# A nanobody against riboflavin synthase

A tyrosine stands out on this face of riboflavin synthase from a Marinimicrobia bacterium. It sits in a helix, at a site that otherwise mixes hydrophobic side chains, charged groups and exposed backbone.

Target sequence: MFTGIVQGIGKIDSVKKCDKSIKLAVTAGSFLDGTSVGDSISINGVCLTVTSVDNKIFNADVVLETINKTNLKYLSVGDNVNLEKAMSASSRFDGHIVQGHIEGTGLVVKIIKEEENFIVKIKISDDLLKYCIHKGSIAINGVSLTIARIEENIIDIWIIPHTLSHTTFGLISTNDIVNIETDIIAKYVEKMLIKQK

Starting nanobody: QVQLQESGGGLVQAGGSLRLSCAASGITISGYKMAWYRQTPGKQRERIAIIYEFDRTDYVDSVKGRFTISRDDAKNTMYLQMNSLIPEDTAVYYCNLRFFIGGEQLEFWGRGTQVTVSS

Co-folded model of the target and the binder:
Amino acid sequence: MFTGIVQGIGKIDSVKKCDKSIKLAVTAGSFLDGTSVGDSISINGVCLTVTSVDNKIFNADVVLETINKTNLKYLSVGDNVNLEKAMSASSRFDGHIVQGHIEGTGLVVKIIKEEENFIVKIKISDDLLKYCIHKGSIAINGVSLTIARIEENIIDIWIIPHTLSHTTFGLISTNDIVNIETDIIAKYVEKMLIKQK
Amino acid sequence: QVQLQESGGGLVQAGGSLRLSCAASGITISGYKMAWYRQTPGKQRERIAIIYEFDRTDYVDSVKGRFTISRDDAKNTMYLQMNSLIPEDTAVYYCNLRFFIGGEQLEFWGRGTQVTVSS
């Protein structure tokens, strides 16, 4: 379980493509303090298991299903990624409930700079859109954000300076592919509505 | 058709400066991230500078403070200003454009321009 509050920015050290998986090595520096093999780390919102950790670098394997659903397949050496450690029993709930189970991707179609903020417009599929609501929560590349506007298949996200400086949103560009996880609360509401008579 | 054309390479003495240009055609570069790579014989290409939308930039440590990436959207051209050149900067320099369209990642390279720094 995660909160969508990014704790560090990692840099891809290596990408090794295997038969049905990708092996990632990520430079993460002091973010890795206290990290052990078997721990869960979110990489751009994807929950992955640490397979090894050495000094400032950790490794994780990405299975085929995750490769197909996420932007992890597009990572190259030198690319930056958002990092978050899995919640502990004593963790604060500062964002929203984030599982680290990416449902699909969105396309950044426009970025508008407004003073110190960015407005990022993201095109998403109908399957994801049905779980989106004005002022609702959404995780994008592992960042807990509020949906400011919905128009057709495009959601508007307002990114404040703190988020720009502490996440890969500071480097976001038009035509980027971003990982999407919709708010799990919406899925429970849908299930409850199906059961109503 | 997207094409990238580098220019401005050549021979220069250590301590000197060069300005590389990358002219783009077939696409308007505004809003896309673009990068400079370099390659020495026997080594892999290394990304040394990148420019994002709104002229946000990043550099590898070996060139930080000496090289400046920029672009002119009106001229559809990216630049690399290289100051305080050292022999270790000798390489073929490539411009790069990478983006997604229709759910597919596309990547374009220039032909490269040689930079040789004499001691």

Both chains are numbered sequentially, so nanobody positions do not follow an antibody numbering scheme. Every structure and binding effect here comes from prediction, not from a laboratory test.

That tyrosine, the target's Tyr74, meets the nanobody's CDR3, while CDR2 covers the target's Ile111, Phe118 and Leu171. The nanobody's Lys33 forms a salt bridge with the target's Asp176, and its Arg47 and Arg98 both pair with Asp79. Each substitution is made in the nanobody and compared with the baseline, the best design so far.

## CDR1 and CDR3

Is Y32F deleterious to binding? No, it is predicted to be about neutral, and the baseline stays. Tyr32 in CDR1 only grazes the target's Asn175, as does phenylalanine, so the hydroxyl seems to contribute little.

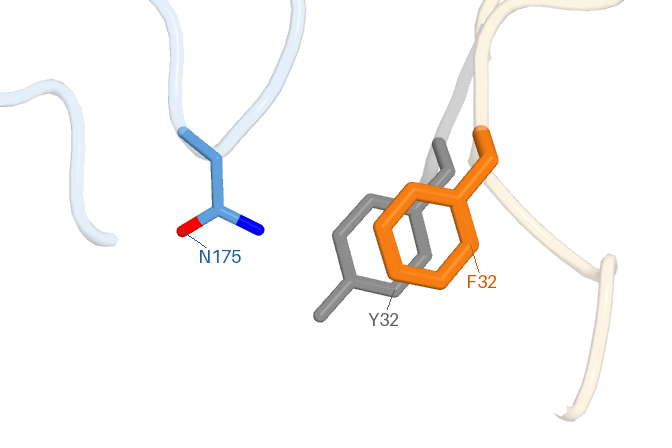
Y32F beside the target's Asn175, with the old side chain in gray, the new one in orange and the target in blue. Throughout, dashed lines are the polar contacts of just the one model drawn; the text follows the consensus of the predictions, so the two can differ.

Is the F99V variant predicted to be a poorer binder than the baseline? No, it is predicted to be a better one, and Val99 is carried forward. Neither residue at this CDR3 position makes steady contact with the target, so contacts do not explain the gain. Valine favors extended backbone and might help shape the loop.

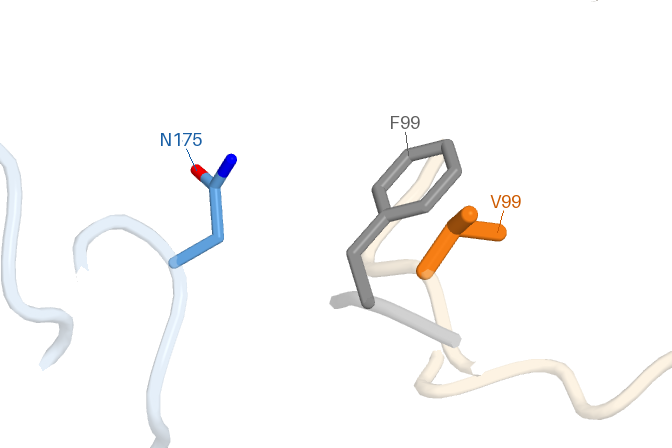
F99V, shown with the target's Asn175.

## CDR2 and the hydrophobic patch

Would R56P, F100Y and Q105D together be expected to bind less well? Yes, binding is predicted to be far weaker: the model cannot place this variant with confidence, and it is dropped. In the baseline, CDR2's Arg56 lies against the target's Phe118 and Leu171 and hydrogen-bonds to the backbone of Gly170 and Ile172, bonds that proline cannot donate. In CDR3, Phe100 rests on the target's Leu107 and Ile177, and Gln105 on Tyr74. Any of the three substitutions could be responsible.

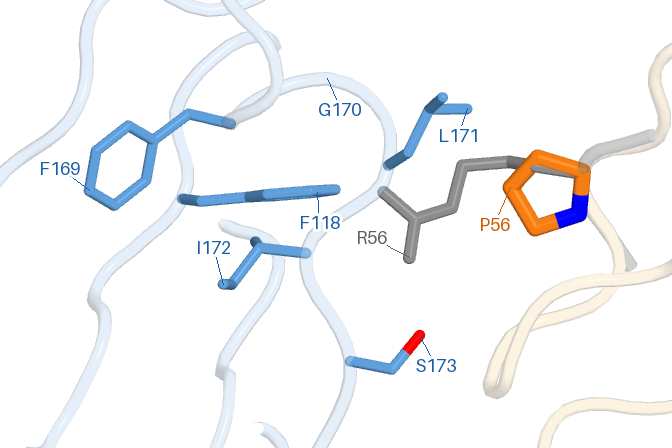
R56P laid onto the earlier design's pose, near the target's Phe118, Gly170, Leu171 and Ile172.

Should we consider F54Y a downgrade? Yes, a large one in the prediction, so Phe54 stays. This CDR2 ring packs against the target's Ile111, Lys113 and Phe118. Tyrosine gains a hydrogen bond to the Ile111 backbone but keeps only the Lys113 packing. Accommodating the hydroxyl probably costs more hydrophobic contact than the bond repays.

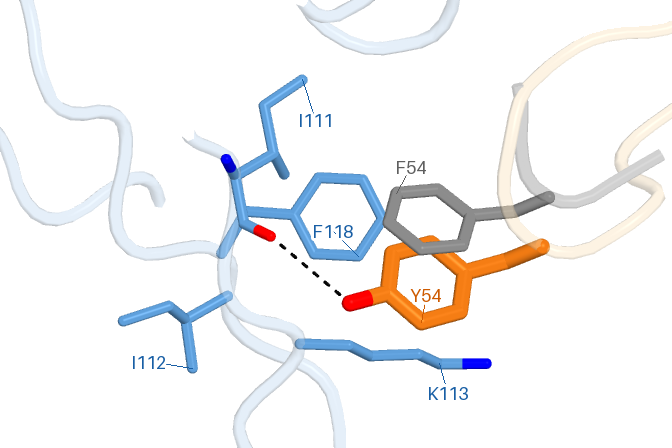
F54Y among the target's Ile111, Lys113 and Phe118.

## Around the target's Asn175, Lys11 and Leu171

Should Y32W with E107H count as a gain-of-binding variant? Yes, it is predicted to gain binding, and both substitutions join the baseline. Tryptophan packs against the target's Asn175, which tyrosine only brushed, while position 107 in CDR3 stays in marginal contact with the target's Ser76. The added packing is a plausible cause, but a negative charge also disappears, and the effects cannot be separated.

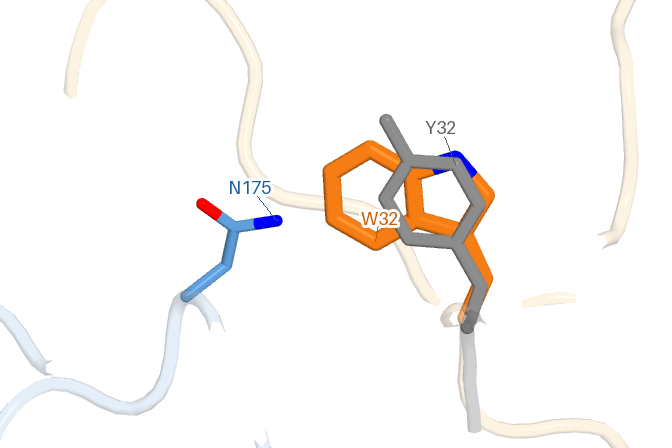
Y32W next to the target's Asn175.

Is D58E deleterious? No, it is predicted to be advantageous, and we keep it. Asp58 in CDR2 already forms a salt bridge with the target's Lys11. Glutamate preserves it, adds a hydrogen bond to Asn80 and lies against Leu171. One more methylene apparently brings the same charge within reach of more partners.

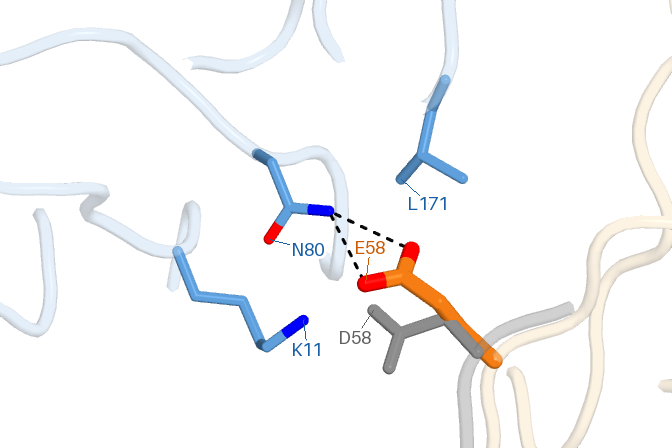
D58E with the target's Lys11, Asn80 and Leu171.

Is the variant combining Y52R, F54S and E58S modelled as a poorer binder? Yes, it is predicted to be much poorer, with no reliable binding pose, and the baseline stands. CDR2 gives up the Tyr52 ring on the target's Leu171, the Phe54 ring on Ile111 and Phe118, and the Glu58 charge facing Lys11. Each loss could hurt, and we cannot apportion the damage.

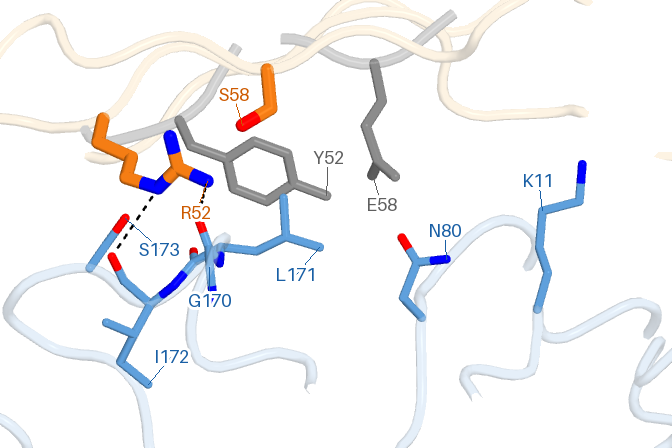
Y52R and E58S near the target's Lys11, Asn80 and Leu171.

## Around the target's Phe118 and Tyr74

Would F54W with Q105S be expected to bind less well? Yes, it is predicted to bind more weakly, and neither substitution is kept. Tryptophan still covers the target's Ile111 and Phe118 and also touches Lys113. Serine stays against Tyr74 but lacks glutamine's hydrogen bond to that residue's backbone. The nanobody's Glu53 also loses its packing against the target's Ser173. Either the bulkier ring or the missing bond could be at fault.

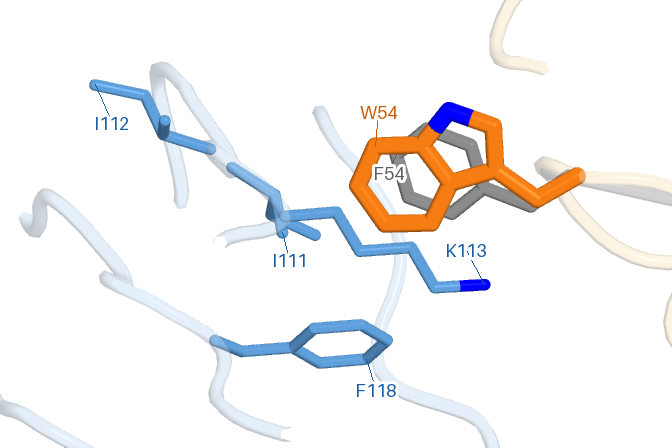
F54W against the target's Ile111, Lys113 and Phe118.

We would like to know whether Q105W alone is a downgrade. It is, by prediction, and Gln105 remains. Tryptophan packs against the target's Tyr74 and Asn175, trading the backbone hydrogen bond to Tyr74 for one to Asn175. Across the interface, however, the nanobody's Glu53 loses its packing on Ser173, Phe54 leaves Phe118, and Glu58 loses its salt bridge to Lys11. A locally good fit may be shifting the whole nanobody.

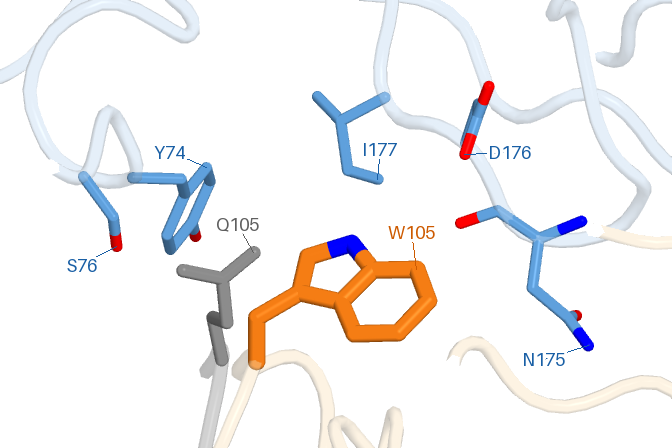
Q105W near the target's Tyr74 and Asn175.

Do F54L, R98Y and Q105S together gain binding? No, the predicted loss is large, no trustworthy pose emerges, and the variant is set aside. It removes the aromatic ring facing the target's Ile111 and Phe118, the CDR3 charge paired with Asp79, and the glutamine bonded to Tyr74. No single substitution can be blamed.

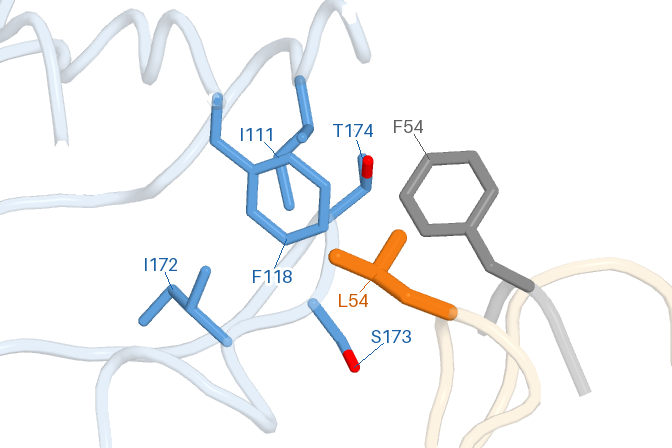
F54L laid onto the earlier design's pose, near the target's Ile111 and Phe118.

Is F100M deleterious? No, the model finds it advantageous, and Met100 enters the baseline. Both side chains pack against the target's Tyr74 and Ile177. Flexible methionine may settle between them more easily in this design, though the unchanged partners leave the reason open.

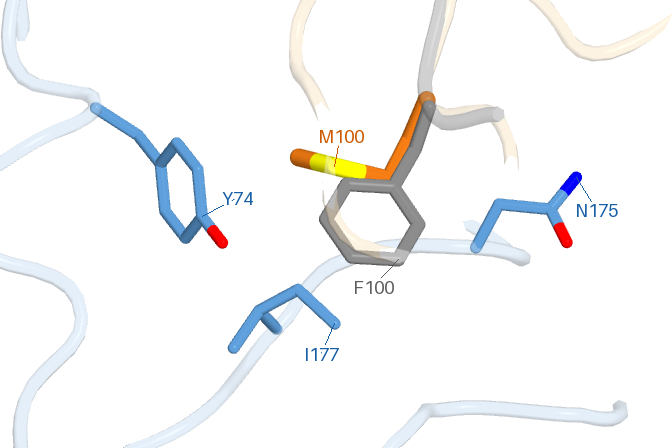
F100M beside the target's Tyr74 and Ile177.

## Across the three loops

Is the S30G variant computed to be a poorer binder? No, it is predicted to be about equivalent, and the baseline is unchanged. This CDR1 position has no consistent contact with the target, with or without a side chain.

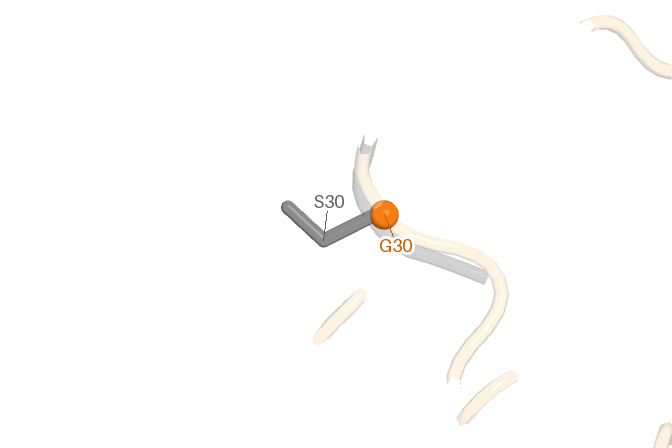
S30G, with no target residue close enough to be drawn.

Would Y52F with G103I be expected to bind less well? No, comparable binding is predicted, and neither substitution is adopted. Phenylalanine packs against the target's Leu171 as tyrosine does, suggesting that the hydroxyl is dispensable. Position 103 in CDR3 hydrogen-bonds to the target's Tyr74 through its own backbone, which isoleucine can also supply.

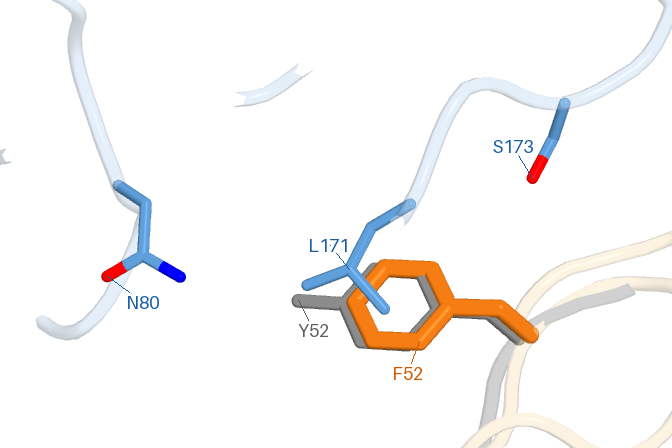
Y52F near the target's Asn80, Leu171 and Ser173.

Should R56E be considered a downgrade? Yes, a severe one in the prediction, leaving no confident placement, so Arg56 stays. Arginine packs against the target's Gly170 and Leu171 and donates hydrogen bonds to the backbone of Gly170 and Ile172. Backbone carbonyls at the end of a helix welcome a positive donor and disfavor a carboxylate. Losing that donor probably matters, which also fits the earlier proline variant.

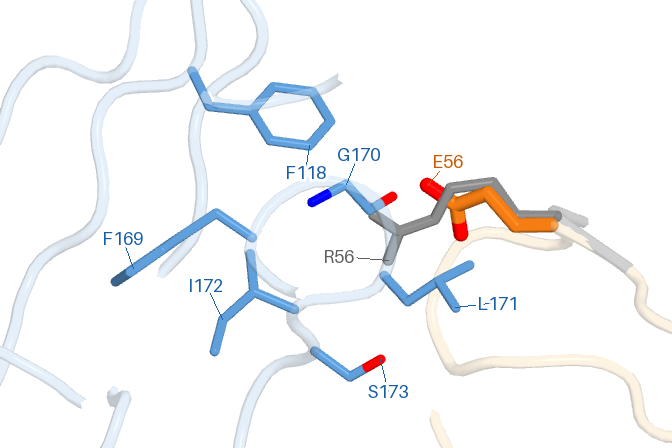
R56E laid onto the earlier design's pose, near the target's Gly170, Leu171 and Ile172.

Is the combination of S30G, W32L and M100F a gain-of-binding variant? Yes, it is predicted to gain binding, and all three are carried forward. Gly30 makes no steady contact, and Leu32 keeps the packing against the target's Asn175. The restored Phe100 rests on Leu107 and Ile177, whereas methionine touched Tyr74 and Ile177, and its backbone bonds to Asn175. The nanobody's Glu53 gains a backbone hydrogen bond to Ser173, while Glu58 leaves Leu171 and Gly103 loses its bond to Tyr74. Since S30G alone was neutral and methionine previously beat phenylalanine, these positions may depend on one another.

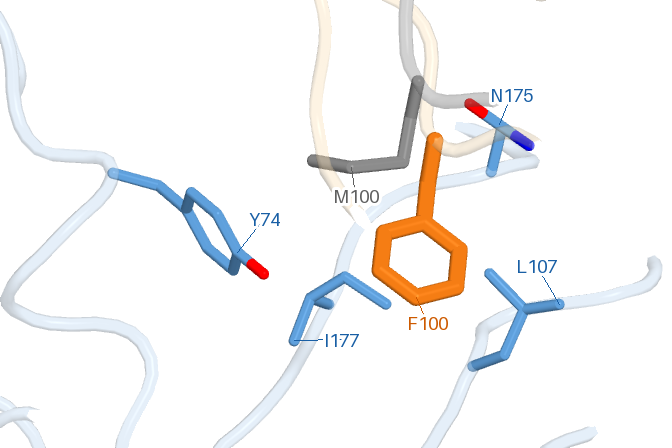
M100F among the target's Tyr74, Leu107, Asn175 and Ile177.

Is G31S deleterious? No, it is predicted to be roughly neutral, and the baseline holds. Either residue at this CDR1 position only skims the target's Ser173 and Thr174. The nanobody's Glu58 regains contact with Leu171, without evident benefit.

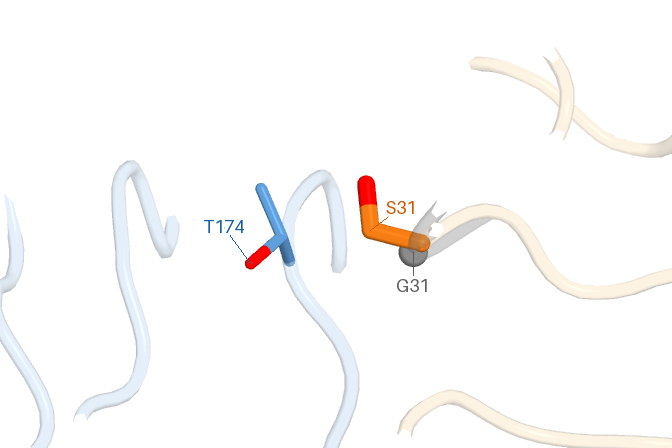
G31S near the target's Thr174.

## The whole interface

The best design carries S30G, Y32L, D58E, F99V and E107H. It has a confidently modelled interface and is predicted to bind far better than the starting nanobody.

Final nanobody: QVQLQESGGGLVQAGGSLRLSCAASGITIGGLKMAWYRQTPGKQRERIAIIYEFDRTEYVDSVKGRFTISRDDAKNTMYLQMNSLIPEDTAVYYCNLRVFIGGEQLHFWGRGTQVTVSS

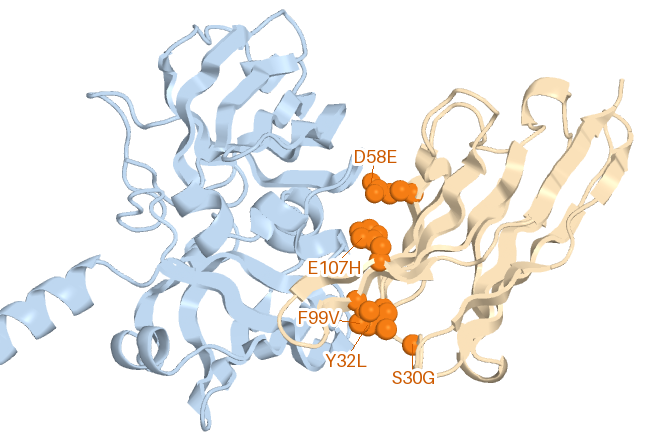
The final complex, with the target in pale blue, the nanobody in pale orange and side chains that differ from the start as orange spheres.

What does this target want from a binder? In CDR2, the predictions favor phenylalanine at 54 against the target's Ile111 and Phe118, arginine at 56 for the backbone of Gly170 and Ile172, and glutamate at 58 for Lys11 and Asn80. Either tyrosine or phenylalanine at 52 can cover the target's Leu171.

In CDR3, they favor a hydrophobic side chain at 100 on the target's Ile177, valine over phenylalanine at 99, and glutamine at 105 beside Tyr74. In CDR1, leucine or tryptophan at 32 supplies packing against the target's Asn175, while 30 and 31 tolerate both glycine and serine. The nanobody's Lys33, Arg47 and Arg98 pair with the target's Asp176 and Asp79, and its Glu53 bonds to Thr174, though none of these was tested alone.

The predictions argue against a hydroxyl on the ring at 54, a negative charge at 56, tryptophan at 105, and giving up several established contacts at once.